Student: The target is a DUF59-containing protein from Aquificota, and the site is a helix, a neighbouring strand and the loop between them.

Here is the target: MGKLISEVEILKLLKEVYDPEIPLDIVNLGLVRRIIIDDGKIEIVLTLTTPNCPLEDLITRSIINKLSKRLDGMTEVSIRFDFSKPWNTKMISEEGKEKLRSLGWKV

The starting nanobody, numbered sequentially rather than by an antibody scheme, is: QLQLVESGGGLVQAGGSMRLSCAASGTSSIVTMGWHRQAPGKQRELVAKISSGSIELDDSVKGRFTISRDNTKNTVYLQMNSLKVEDTAVYYCAALALGDGYHFYWGQGTQVTVSS

Co-folded model of the target and the binder:
Amino acid sequence: MGKLISEVEILKLLKEVYDPEIPLDIVNLGLVRRIIIDDGKIEIVLTLTTPNCPLEDLITRSIINKLSKRLDGMTEVSIRFDFSKPWNTKMISEEGKEKLRSLGWKV
Amino acid sequence: QLQLVESGGGLVQAGGSMRLSCAASGTSSIVTMGWHRQAPGKQRELVAKISSGSIELDDSVKGRFTISRDNTKNTVYLQMNSLKVEDTAVYYCAALALGDGYHFYWGQGTQVTVSS
Repeated sequence: MGKLISEVEILKLLKEVYDPEIPLDIVNLGLVRRIIIDDGKIEIVLTLTTPNCPLEDLITRSIINKLSKRLDGMTEVSIRFDFSKPWNTKMISEEGKEKLRSLGWKV
Repeated sequence: QLQLVESGGGLVQAGGSMRLSCAASGTSSIVTMGWHRQAPGKQRELVAKISSGSIELDDSVKGRFTISRDNTKNTVYLQMNSLKVEDTAVYYCAALALGDGYHFYWGQGTQVTVSS
């Protein structure tokens, strides 16, 4: 039985994916709503600071490129964008705020 | 749902050629199609992928492999020339589809064996 990728491992890979406008990864920026791992399937639910269809495609392709290199077995992956709860700056992690402050951002 | 069916694998001598096909059925909006391969005991690796306006090939197959897509049949092809023993692997079709969200699917795989 092969070892399935964990939520922690997925989050590490997602920390390599950056927002093109804010110099912060999508995890620390608070864009990851949920990660659901069930029966060989991974569902990643994301948001954006502002809905943006070209950015959905860009972020999705980046995530798939990173995940496909790390999957040990055949796992289906779905990525869905959910804008029902608007993003706000309170969703930025403490680590994310520290990184932005080091770059001169007031957060 | 999207189903991916690979065909065209088998046994071939080093220096030979082989063409793989992958037909997709079910969904209407396929963003990217491509091929990955997995040798025994190794991680699955990207070989080639094709999207609207772009093709990506792994460096190890550049000049030897060609990927193409027939959008009217939702079919992707991998033409493999100058095959080497190192190309021996199970080749998996993969697709990224857009419907109610983005969905990434794998086929069941087809064995390619290159003998010396």

Tutor: Every structure here is predicted, and every verdict on binding is computed from those models rather than measured. The binder's CDR3 pairs with the target strand through backbone hydrogen bonds, while its Thr32 and Lys49 hydrogen-bond to Arg61 and Asn65 on the target helix.

Student: In CDR3, Phe104 rests against target Ile64 and Val77 and pairs backbones with Val77. Would Phe104Val hurt how this binder sticks?

Tutor: Yes, it's predicted to hurt badly. No reliable binding arrangement emerges, perhaps because valine is too small to cover that hydrophobic patch.

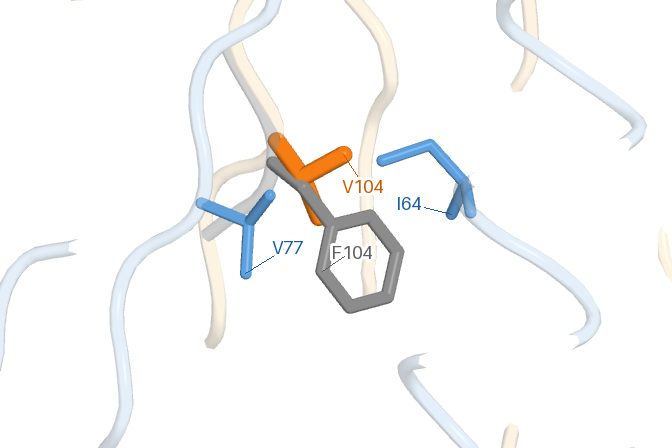
Phe104Val beside target Ile64 and Val77, with the old side chain gray, the new one orange and target residues blue. Dashes in these pictures mark polar contacts in a single prediction; the discussion ignores those that don't recur across predictions.

Student: Is binding worse or better with Phe104Ile at the same patch?

Tutor: Far worse, the prediction says, with no dependable pose. Isoleucine is hydrophobic too, so the ring's shape may matter.

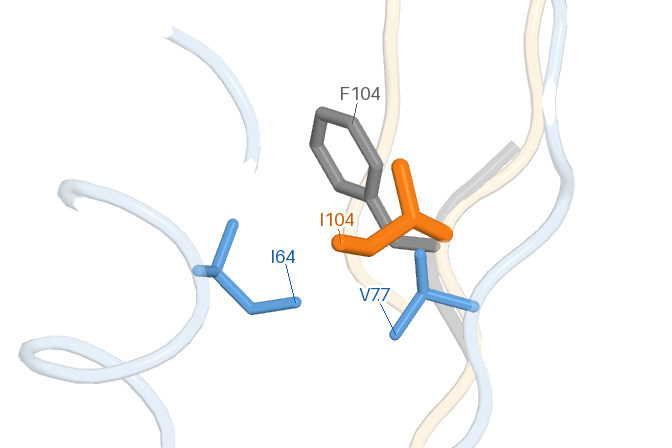
Phe104Ile, laid onto the earlier pose, with target Ile64 and Val77.

Student: The binder's His103 lies against target Ser78. Is His103Lys an upgrade or a downgrade?

Tutor: A large predicted downgrade. The binder's placement becomes uncertain; a flexible, charged chain may sit poorly where the compact ring meets the strand.

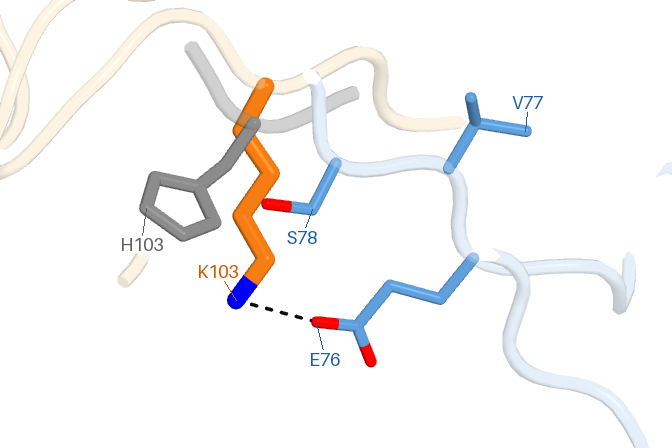
His103Lys with target Glu76, Val77 and Ser78.

Student: The binder's Tyr102 touches target Glu56, Thr60, Ile79 and Phe81, and pairs backbones with Ile79. Would Tyr102Asp hurt?

Tutor: Yes, it should hurt greatly, and no convincing complex forms. Aspartate removes the ring's packing surface and may be repelled by target Glu56.

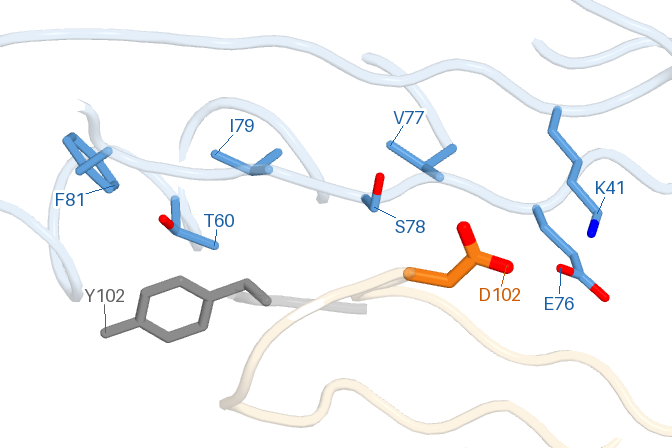
Tyr102Asp, overlaid on the earlier pose, with target residues including Thr60, Ile79 and Phe81.

Student: In CDR1, Val31 only grazes target Asp57 and Arg61. Is binding worse or better with Val31Leu?

Tutor: Better, by prediction, so this becomes the template, the design that later steps build on. Leucine still only grazes those residues. Elsewhere, binder His103 gains hydrogen bonds to target Glu76 and Ser78, and binder Leu96 shifts from target Thr60 to Arg61. The benefit may be indirect, since leucine's own contacts don't explain it.

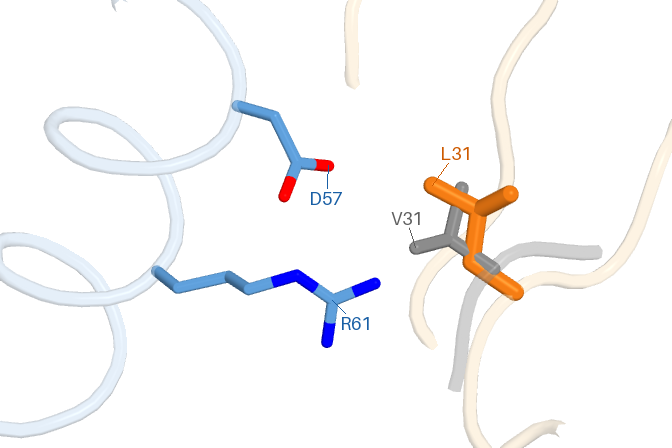
Val31Leu with target Asp57 and Arg61.

Student: In this template, Phe104 sits against target Ile64 and still pairs with Val77. Is Phe104Asn an upgrade or a downgrade?

Tutor: A steep downgrade in the model, leaving no trustworthy pose. A polar amide probably suits the hydrophobic patch poorly.

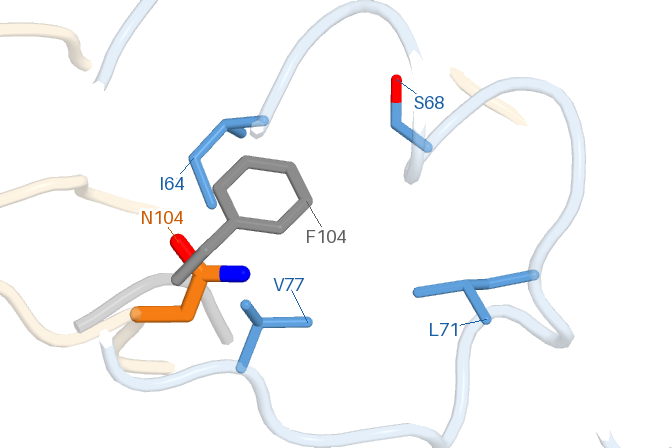
Phe104Asn with target Ile64, Ser68, Leu71 and Val77.

Student: The template's Tyr102 contacts target Glu56, Asp57, Thr60 and Phe81, plus the Ile79 backbone. Would Tyr102Lys hurt?

Tutor: Yes, it's predicted to hurt severely. The binder finds no clear position, suggesting that a positive charge near those acids cannot replace the ring.

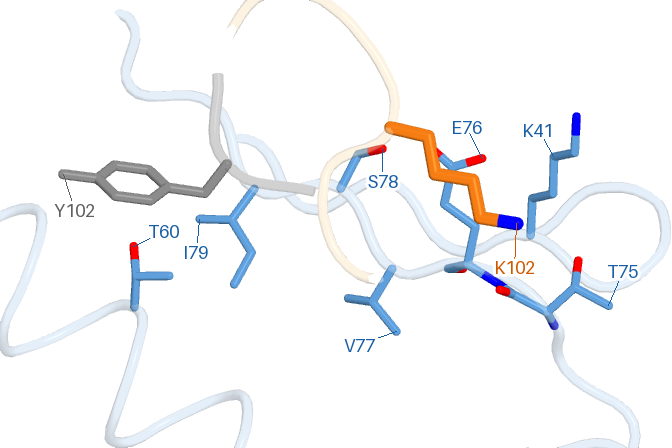
Tyr102Lys, laid onto the earlier pose, with target residues including Thr60, Ser78 and Ile79.

Student: Is binding worse or better with Tyr102Phe, which offers those same neighbours a ring without the hydroxyl?

Tutor: Much worse, as computed, with no reliable pose. Only the hydroxyl is missing, so it probably makes an important polar contact.

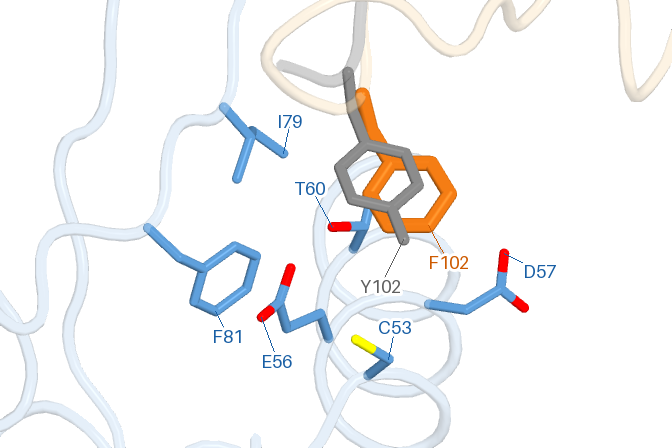
Tyr102Phe, overlaid on the earlier pose, with target residues including Glu56, Asp57, Thr60 and Phe81.

Student: Back at the binder's ring on target Ile64, is Phe104Asp an upgrade or a downgrade?

Tutor: A major predicted downgrade. The docking becomes uncertain, and burying a charge against that patch would likely be costly.

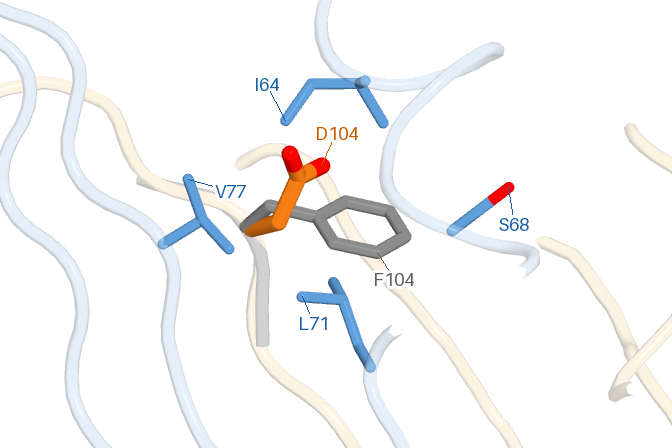
Phe104Asp, laid onto the earlier pose, with target Ile64, Ser68, Leu71 and Val77.

Student: With Leu31 now in the binder, would replacing that ring through Phe104Ile hurt?

Tutor: Yes, a large loss is again expected, with no settled pose. Leu31 apparently cannot compensate for the missing ring.

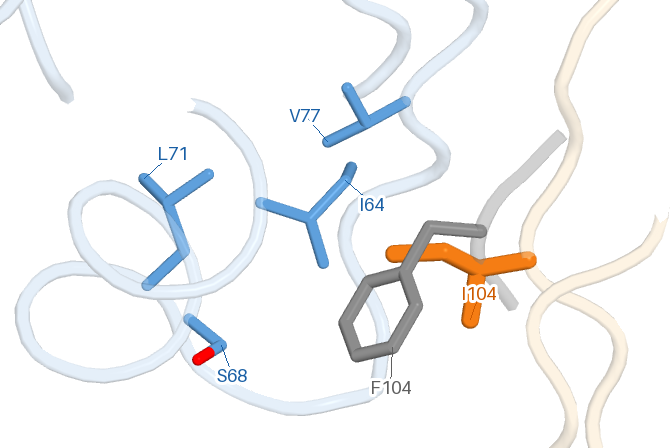
Phe104Ile with target Ile64, Ser68, Leu71 and Val77.

Student: Where the binder's tyrosine meets target Asp57, Thr60 and Phe81, is binding worse or better with Tyr102Trp?

Tutor: Far worse in the prediction, which gives no credible complex. Tryptophan is bulkier and lacks the hydroxyl, so being aromatic seems insufficient.

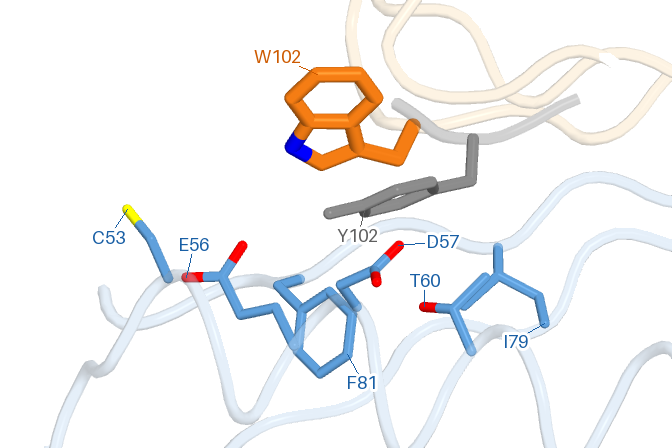
Tyr102Trp with target residues including Asp57, Thr60, Ile79 and Phe81.

Student: Phe104Met swaps the ring beside target Ile64 for a flexible hydrophobic chain. Upgrade or downgrade?

Tutor: A large computed downgrade, with the binder's position unresolved. Like the other replacements here, methionine probably cannot reproduce phenylalanine's broad, flat surface.

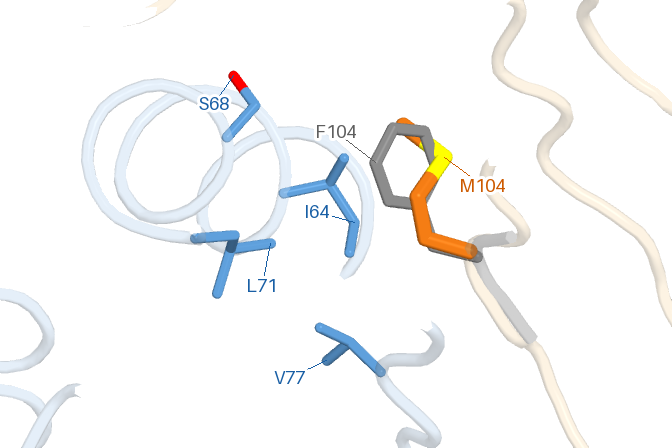
Phe104Met, overlaid on the earlier pose, with target Ile64, Ser68, Leu71 and Val77.

Student: In CDR1, Thr32 hydrogen-bonds to target Arg61. Would Thr32Asn hurt?

Tutor: Yes, it's predicted to hurt a lot. Asparagine merely brushes Arg61, binder Leu96 loses its packing there, and binder His103 loses its bond to target Glu76. New contacts appear with target Ser68, Gly73 and Met74, but seemingly don't offset the looser hold on Arg61.

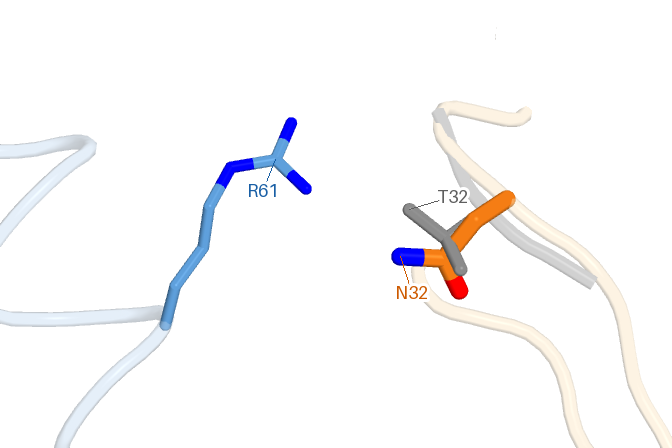
Thr32Asn with target Arg61.

Student: In CDR3, Tyr105 leans on target Glu76. Is binding worse or better with Tyr105Thr?

Tutor: Better, the model says, and the mutation joins Val31Leu in the template. Threonine hardly reaches Glu76, but binder Phe104 gains packing on target Ser68, and binder Trp106 trades contact with target Leu71 for a hydrogen bond to the Thr75 backbone. Bonds from binder Gln38 to target Asp72 and binder His103 to target Glu76 disappear. A smaller side chain may let its neighbours settle more favorably.

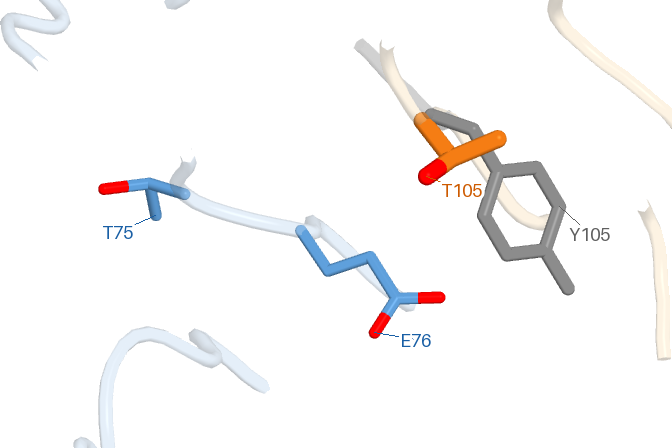
Tyr105Thr with target Thr75 and Glu76.

Student: Gly99, also in CDR3, has no consistent contact with the target. Is Gly99Asn an upgrade or a downgrade?

Tutor: Neither; it's predicted to be a sideways move, so the template keeps glycine. Asparagine finds no steady partner either, which may explain the tolerance, although binder Trp106 loses its bond to target Thr75.

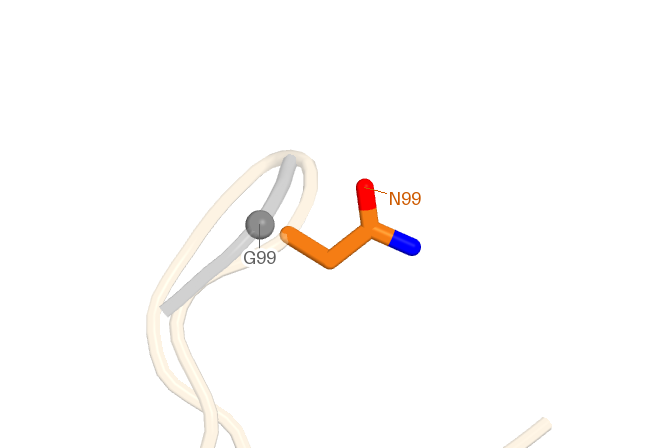
Gly99Asn, with no target residue near enough to draw.

Student: The template's Thr32 still hydrogen-bonds to target Arg61. Would Thr32Asp hurt?

Tutor: No, it's predicted to help, actually, and it is kept. Aspartate packs against Arg61 and forms a salt bridge with it. Similarly sized but neutral asparagine fares badly, albeit on an earlier template, so charge is the likely reason. Binder Gln38 and His103 regain their bonds to target Asp72 and Glu76, and binder Thr105 takes over from Trp106 in bonding to the target's Thr75 backbone.

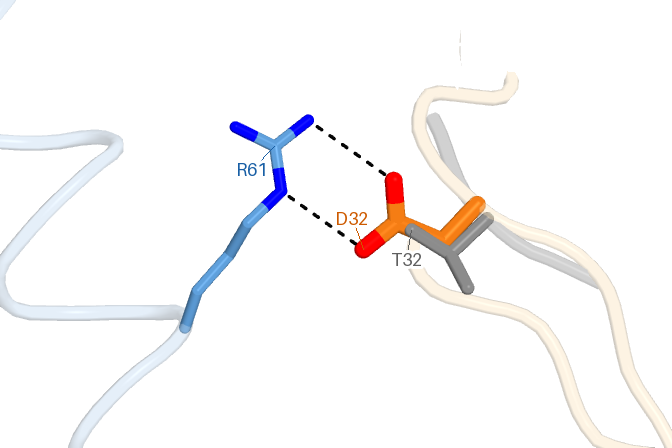
Thr32Asp with target Arg61.

Student: Which design comes out best overall?

Tutor: Val31Leu/Thr32Asp/Tyr105Thr, which has a confidently modelled interface and is predicted to bind far better than the start. Its sequence is: QLQLVESGGGLVQAGGSMRLSCAASGTSSILDMGWHRQAPGKQRELVAKISSGSIELDDSVKGRFTISRDNTKNTVYLQMNSLKVEDTAVYYCAALALGDGYHFTWGQGTQVTVSS

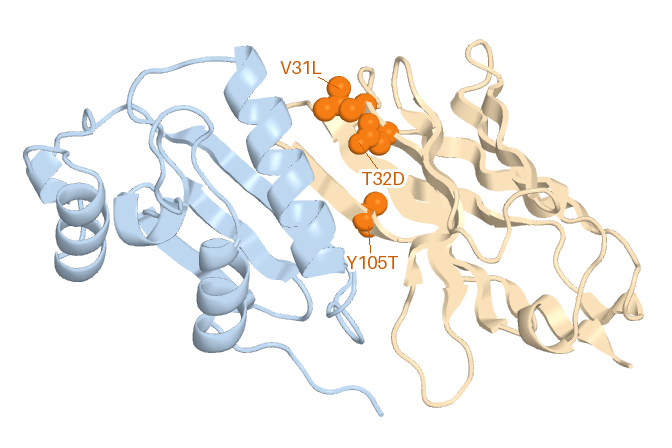
The whole final complex, with the target pale blue, the binder pale orange and the Val31Leu/Thr32Asp/Tyr105Thr side chains as orange spheres.

Student: So what does this target want from a binder?

Tutor: The predictions favor a CDR3 that pairs backbones with target Val77 and Ile79 and carries three particular rings. In the final model, binder Tyr102 packs between helix and strand and hydrogen-bonds to target Asp57, binder His103 bonds to target Glu76 and Ser78, and binder Phe104 covers target Ile64, Ser68 and Leu71.

Around that core, they favor aspartate at binder position 32 facing target Arg61, leucine over valine at 31, and threonine over tyrosine at 105. They argue against asparagine at 32, lysine at 103, aliphatic or polar replacements at 104, and swapping Tyr102 for a charged residue or even another aromatic one.